# Fitting a minibinder to a MaoC/PaaZ domain

The site on this MaoC/PaaZ C-terminal domain-containing protein from Streptosporangium poses a mixed chemical problem. Arginine-rich strands lie beside helices bearing small nonpolar residues, amides and acids. A binder has to satisfy backbone hydrogen bonds, cover nonpolar surface and accommodate both signs of charge.

Every structure and every effect on binding described here is a computed prediction, not a measurement.

Target sequence: MIDLERTLAAADLVAYAGATWDWHRLHYDPAYLAERGLDRPVVDGQLLGALMAEHAQDWAGPDSRLTRLRYRLVSMVFAGDTVRVTGAVAEVDGRRTTIEQQVLVGDRVAATGTAEVTSR

Starting sequence of the 91-residue minibinder: MRPLEFDVLFQAVNVDDPNEGIIDPAHIVLRPDPFDRAARRRLRRKIRRAARRIRRRARRDGWRVVSLDFVRMYDPDDPGDRFYFVERARR

Computed backbone of the complex, before any changes:
């Protein structure tokens, strides 16, 4: 299963906030971050969910569909980080395949997920 | 002409734990009709119906829908046929 790799710049975080209209100050506001001892914007956890869905859809290909994905955020990812979405088949049950996924920054796990892909 | 196929990805978060999320796709098929001036309206209606159904299910199960993305997938010989369209999750 091919990893999805993405470097998330501050501009990407702003673009995602605009696309979803989710303007939590953690994602863009330097003064807000400074008050909390943070020096870089925090990546929206929902963006990590979207990357896991993209990864699962790329693996599924045209003859299958992503039918469900559930995820849990484990640690923060910051602007400038490069994330890798990894996955492995955990179960095959008829036309349904279950994939266990991780979002990594280096060796650190930032999120985990379980995707269900159904073949035609 | 082949039907257009869309995976509409609804992302929801757990009301009691924002670190938990779920993506609940809806699959939409839109049959092409060369005389159908209302195709865009038909697609929009299908998306709205799916959104209402998914929001009701999510709310019942303790989730709040926060975004809507979608991917259009059809002819496998056309690799550029994937995009995201994000609408605001506000009601």
């Amino acid at each position: 299963m091919i990893d999805l790799e993405r470097t998330l710049a501050a501009a990407d975080l702003v673009a995602y906030a605009g696309a979803t209209w989710d303007w939590h100050r953690l994602h863009y506001d330097p003064a807000y971050l400074a008050e909390r001892g943070l020096d870089r914007p925090v990546v929206d956890g929902q963006l990590l969910g979207a990357l896991m869905a993209e990864h699962a859809q790329d693996w599924a290909g045209p003859d299958s569909r992503l039918t469900r994905l559930r995820y849990r955020l484990v640690s923060m990812v910051f602007a400038g980080d490069t994330v890798r979405v990894t996955g492995a088949v955990a179960e095959v049950d008829g036309r349904r395949t279950t994939i266990e996924q991780q979002v990594l920054v280096g060796d650190r796990v930032a999120a985990t997920g379980t995707a269900e892909v159904t073949s035609r | 002409m082949r039907p257009l196929e869309f995976d509409v990805l609804f992302q929801a978060v757990n009301v009691d734990d924002p670190n938990e999320g779920i993506i609940d796709p809806a699959h939409i098929v839109l049959r092409p009709d060369p005389f159908d001036r209302a195709a865009r309206r038909r697609l929009r209606r299908k998306i709205r119906r799916a959104a209402r159904r998914i929001r009701r299910r999510a709310r019942r199960d303790g989730w709040r829908v926060v975004s809507l993305d979608f991917v259009r997938m059809y002819d496998p010989d056309d690799p550029g046929d994937r995009f995201y369209f994000v609408e605001r999750a506000r009601r």

The binder's second strand pairs with the target's sheet, with binder N19, G21 and I23 making backbone hydrogen bonds to target L73, Y71 and L69, respectively. Mutations always refer to the binder. Each candidate is built from and compared with the working design, the best one so far.

## Q11R

Q11R is predicted to weaken binding. In the binder's first strand, Q11 rests against target Q46 and Y71 and hydrogen-bonds to the Q46 backbone and to Y71. Arginine still touches both but makes neither bond, so it probably brings in a charge without a partner. A new salt bridge between binder R88 and target D22 does not compensate, and the working design keeps Q11.

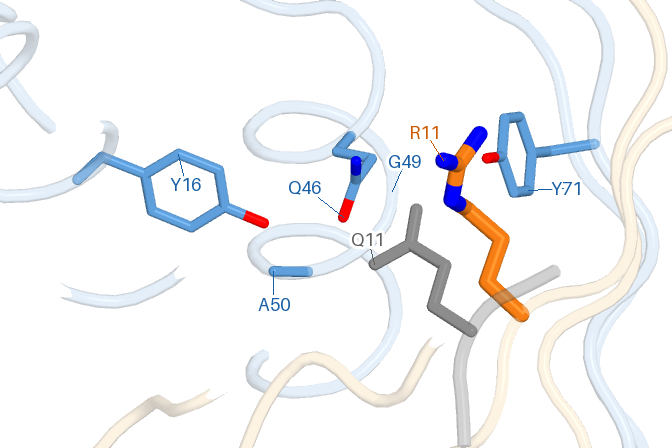
Q11R near target Q46, A50 and Y71, with the old side chain gray, the new one orange and target residues blue. In every panel, a dashed line is a polar contact in that particular model; the text counts only contacts that most of the models share.

## D7G

With D7G, the modelled interaction gets much weaker. Binder D7, also in the first strand, only grazes target Q57 and R65, and glycine has no lasting contact. The binder shifts, gaining hydrogen bonds elsewhere but losing contacts that include the salt bridge from its E20 to target R72. Glycine may loosen the strand, or the acid may help position it. D7 stays.

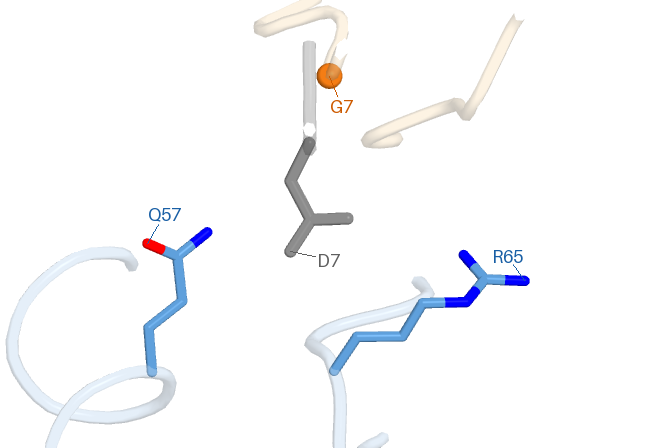
D7G with target Q57 and R65.

## I23E/Y84L

This candidate is predicted to bind far more weakly and is dropped. Binder I23 sits in the pairing strand against target G49, while Y84, in the fifth strand, just brushes target E54. After the mutations, the binder cannot be placed reliably, so its new contacts are unknown. Burying an acid in place of isoleucine is a plausible cause, but the two changes are not separated.

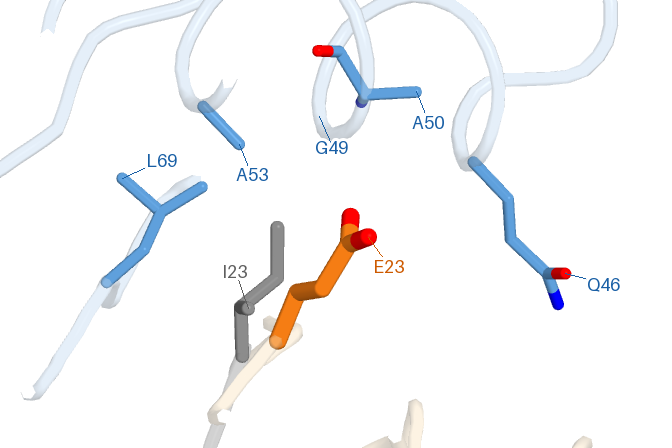
I23E with target G49, A50, A53 and L69.

## E20G

E20G is predicted to be harmful. From the pairing strand, binder E20 forms salt bridges with target R70 and R72, whereas glycine makes only glancing contact with target Y71 and R72. Binder R82 gains a salt bridge to target E54, but the candidate is set aside. The cost could reflect the missing side chain or a more flexible backbone.

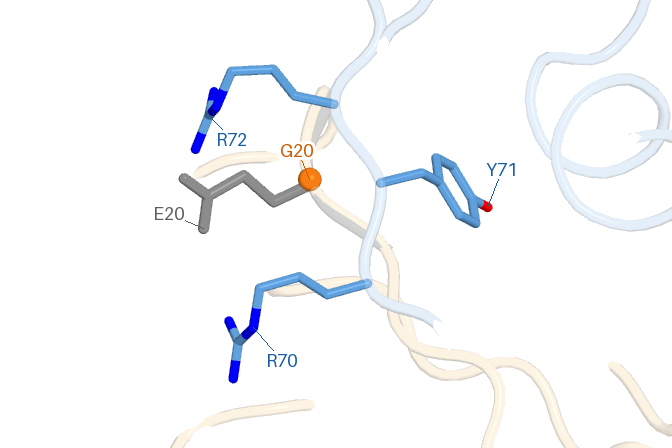
E20G beside target R70, Y71 and R72.

## D7Q/L9H

The modelled interaction gets weaker with D7Q/L9H. Binder Q7 keeps a faint contact with target Q57 but none with R65, and H9 gives up leucine's light touch on target A53 and Q57. The binder shifts again, losing salt bridges to target R72 and D58. These peripheral first-strand residues may help set its orientation, though neither can be blamed alone. Both revert.

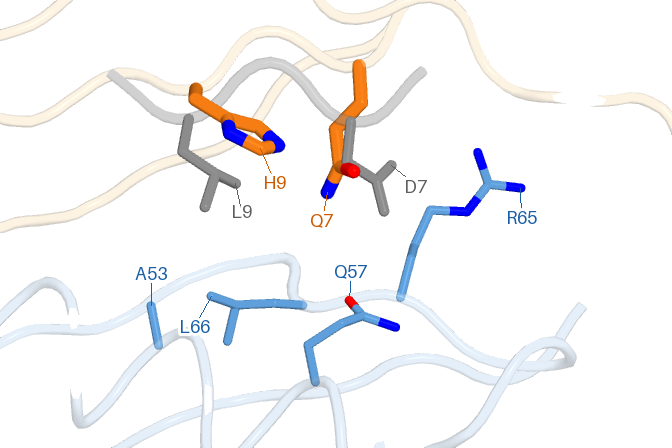
D7Q/L9H with target A53, Q57, R65 and L66.

## L68N/R82A

L68N/R82A is predicted to bind more tightly and becomes the working design. In the binder's third strand, L68 has no persistent target contact, but asparagine settles against target T20. In the fifth strand, alanine forfeits R82's salt bridge to target D58.

Elsewhere, binder P79 meets target P62 and binder Y84 meets target E54, while binder Q11 loses its packing against target Y71. The smaller side chains may allow a closer fit, but the gain belongs to the pair.

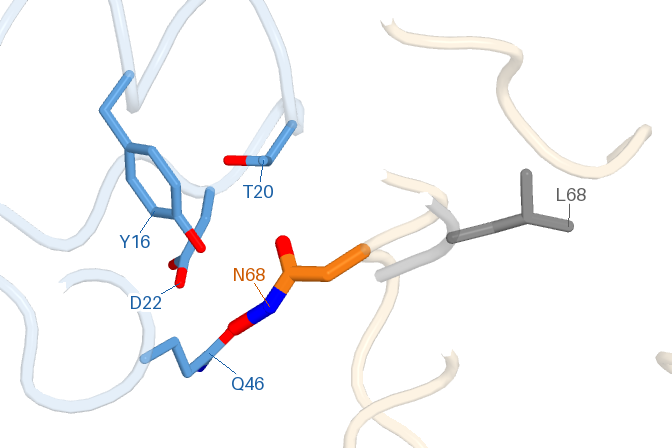
L68N with target Y16, T20, D22 and Q46.

## F70L

Predicted binding is essentially unchanged by F70L. Neither side chain at this binder loop position touches the target consistently, which may explain the tolerance. Binder Y74 gains contact with target P62, while binder I23 loses packing against target L69 and Y71 and binder Y84 leaves target E54. With no net benefit, F70 stays.

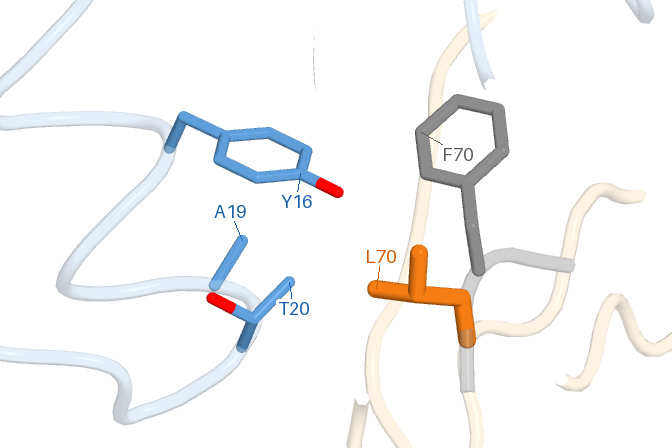
F70L with target Y16, A19 and T20.

## D61E/R72Y

Together, D61E and R72Y are predicted to be harmful. In the binder's helix, E61 reaches target R68 for a salt bridge that D61 does not make, but binder R57 also comes close to that arginine, a like-charge pairing. In the fourth strand, binder R72 hydrogen-bonds to target Q57 and forms a salt bridge with target D58. Tyrosine still lies against Q57 but offers D58 only a neutral hydrogen bond.

Either change in charge pairing could contribute, as could lost packing at binder I23, P79 and Y84. Neither mutation is kept.

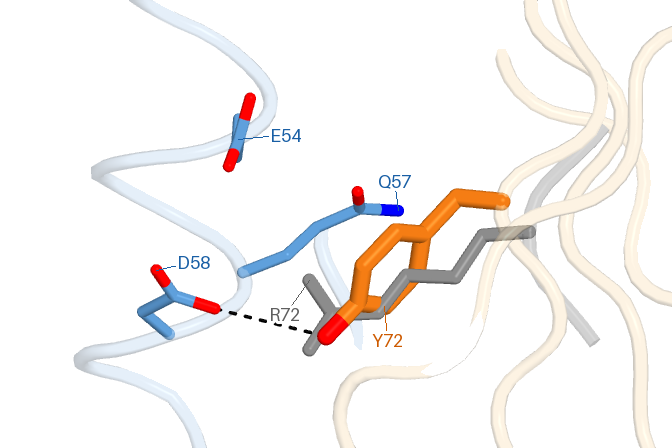
R72Y with target E54, Q57 and D58.

## D81T

The D81T candidate is predicted to bind more weakly, so D81 is retained. This binder loop position makes no sustained target contact with either residue. Binder Y84 does lose its contact with target E54, but that also happens with the harmless F70L, so the contacts do not explain the result.

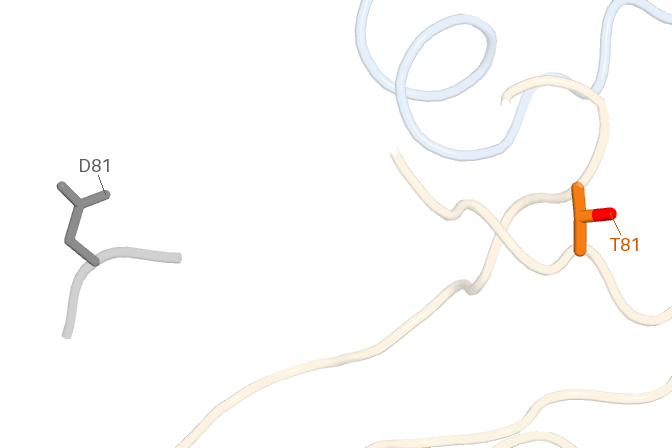
D81T, with the old binder laid onto the new pose and no target residue close enough to be drawn.

## Q11Y

With Q11Y, the modelled interaction gets much stronger, and the mutation joins L68N/R82A in the working design. Binder Y11 gives up glutamine's hydrogen bonds to target Q46 and Y71 and instead lies against target Q46 and A50. Arginine also lost those bonds, so the difference probably comes from a broad, uncharged ring covering the helix surface.

The wider interface adjusts too. Binder F70 meets target A19, binder Y74 meets target R65, and binder R88 hydrogen-bonds to the backbone of target G18. Binder N19, V66 and Y84 lose some packing.

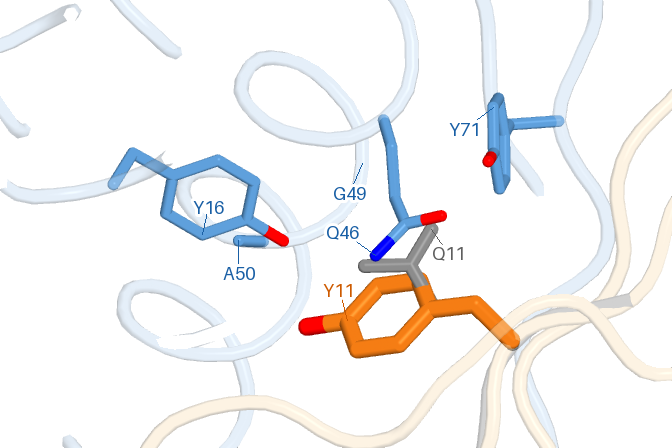
Q11Y with target Y16, Q46, G49, A50 and Y71.

## R72G

R72G is predicted to reduce affinity and is not adopted. Glycine removes binder R72's contact with target Q57 and its salt bridge to target D58. The neighboring binder loop also slips, with D69 leaving target Y16 and F70 leaving target A19, although binder V71 now touches target T20. The arginine appears to tether this region to the target helix.

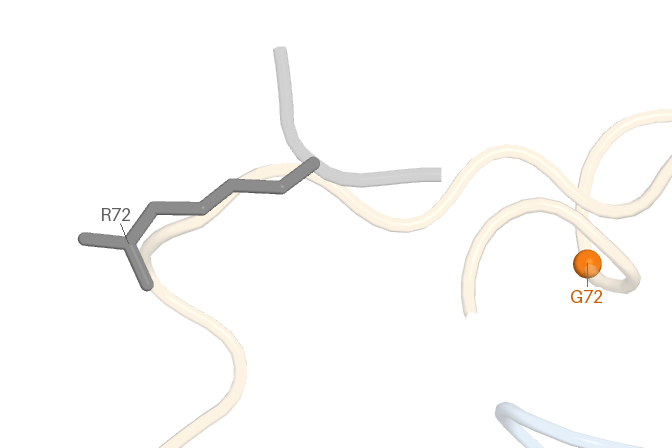
R72G, with the old binder laid onto the new pose and no target residue near enough to show.

## I23N

I23N is predicted to be very harmful, and I23 stays. In the working design, this binder isoleucine nestles against target G49, L69 and Y71 while its backbone bonds to L69. With asparagine, no dependable binding arrangement emerges. This single mutation isolates the position and, consistent with I23E/Y84L, suggests that the patch needs a nonpolar side chain. Isoleucine's preference for strands may also matter.

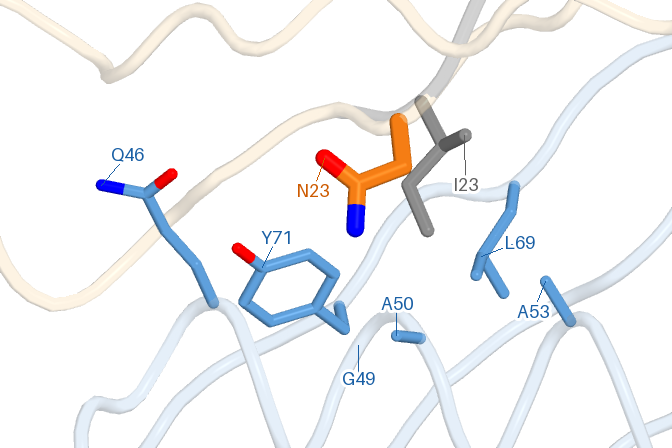
I23N with target G49, A50, L69 and Y71.

## R72L

For R72L, predicted binding is far weaker, and arginine is again retained. Leucine holds on to neither target Q57 nor D58. The binder's first strand also suffers: E5 loses target R65, D7 loses target Q57 and Y11 loses target Q46. Tyrosine, glycine and leucine all lack the positive charge that pairs with target D58, a likely common factor, though that does not explain why leucine costs so much.

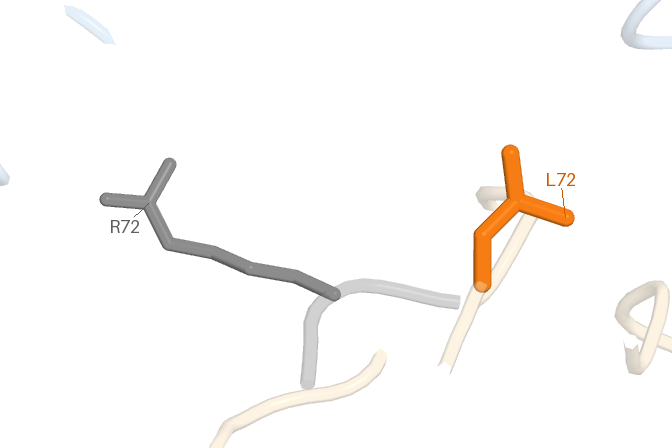
R72L, with the old binder laid onto the new pose and no target residue within drawing range.

## H27D

The modelled interaction gets far weaker with H27D. Binder H27, in the second strand, leans on target R65, and aspartate keeps that contact while adding a salt bridge. However, binder D69 and F70 lose target Y16 and A19. The local contacts do not account for so large a drop, and an added salt bridge evidently guarantees no predicted gain. H27 stays.

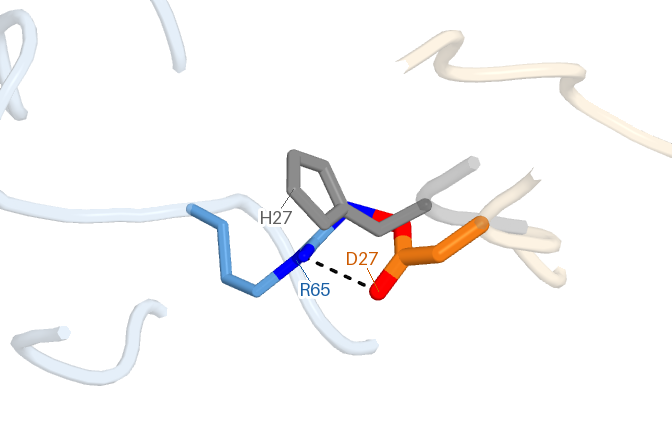
H27D beside target R65.

## E20Q

E20Q is predicted to be harmless but no improvement, so E20 remains. Binder Q20 exchanges the salt bridge to target R70 for packing against target R72. The charge therefore looks dispensable in this design. The earlier glycine penalty may owe more to losing a side chain that supports the strand and covers the target.

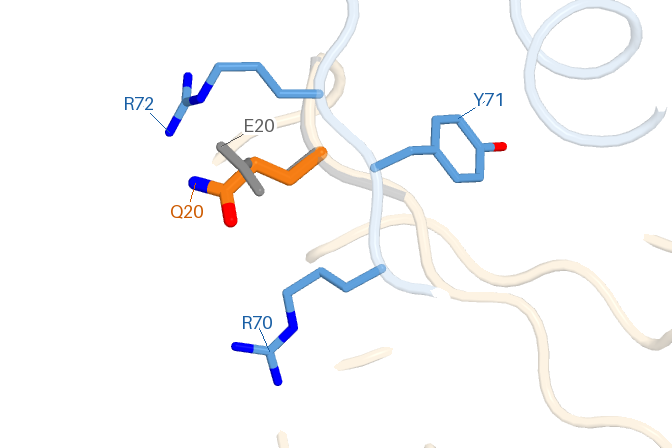
E20Q beside target R70, Y71 and R72.

## I22D

I22D leaves the modelled interaction about as strong as before and is not carried forward. Binder I22 lies against target R68 and R70. Aspartate forms salt bridges with both and still rests against R70, but binder E20 loses its own bridge to that arginine, and binder R57 approaches the like-charged target R68. The gains and losses seem to cancel. Unlike its neighbor at position 23, this side chain can be polar.

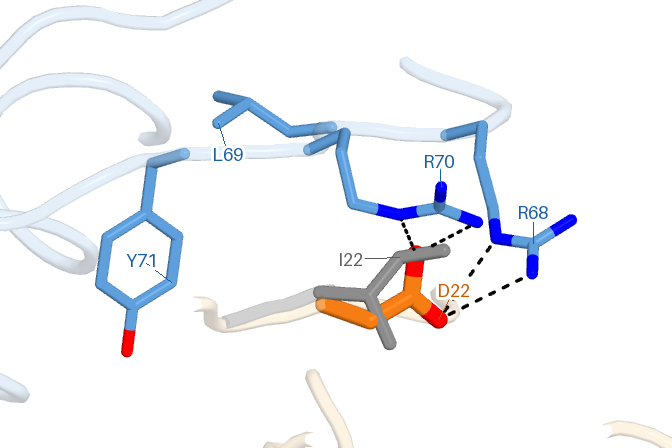
I22D with target R68, L69, R70 and Y71.

## P25A/F70V

This pair is predicted to bind much more weakly and is discarded. Binder P25, in the second strand, fits against target L66 and T67. Alanine has the backbone NH that proline lacks and makes a backbone hydrogen bond with target T67, but it loses L66. Binder V70 loses phenylalanine's contact with target A19.

Binder E5 and Y74 also release target R65, and binder R88 releases target G18. Reduced nonpolar contact may outweigh the extra bond, but neither mutation is isolated. The harmless F70L was tested before F70 touched the target, so it cannot settle the question.

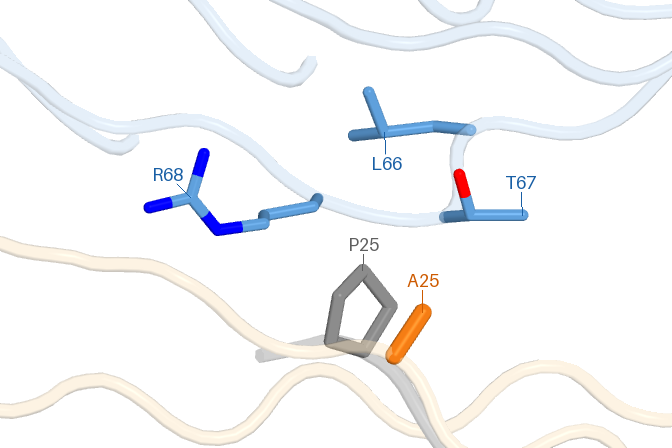
P25A with target L66, T67 and R68.

## What this target wants from a binder

The best design carries Q11Y/L68N/R82A. It is predicted to bind far more tightly than the start, with a confidently modelled interface.

Final sequence: MRPLEFDVLFYAVNVDDPNEGIIDPAHIVLRPDPFDRAARRRLRRKIRRAARRIRRRARRDGWRVVSNDFVRMYDPDDPGDAFYFVERARR

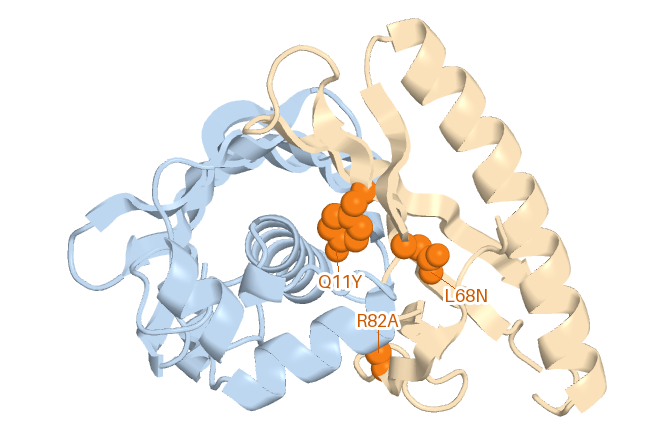
The whole final complex, with the target pale blue, the binder pale orange and side chains that differ from the start as orange spheres.

The predictions favor a binder strand paired with target L69, Y71 and L73, with a nonpolar side chain at binder position 23 against target G49, L69 and Y71. They favor tyrosine at binder position 11 over target Q46 and A50, and arginine at binder position 72 reaching target Q57 and D58. Binder D7, which in the final design engages target Q57 and R65, and H27 are also best kept. N68 with A82, and P25 with F70, are supported only as pairs.

Facing the target's arginines, there is more freedom: binder position 20 accepts glutamate or glutamine, and position 22 isoleucine or aspartate. The predictions disfavor polar residues at binder position 23, glycine at 7, 20 or 72, arginine at 11, leucine at 72, aspartate at 27 and threonine at 81. Overall, they favor keeping the packing intact across both the target's sheet and its helices over adding individual salt bridges.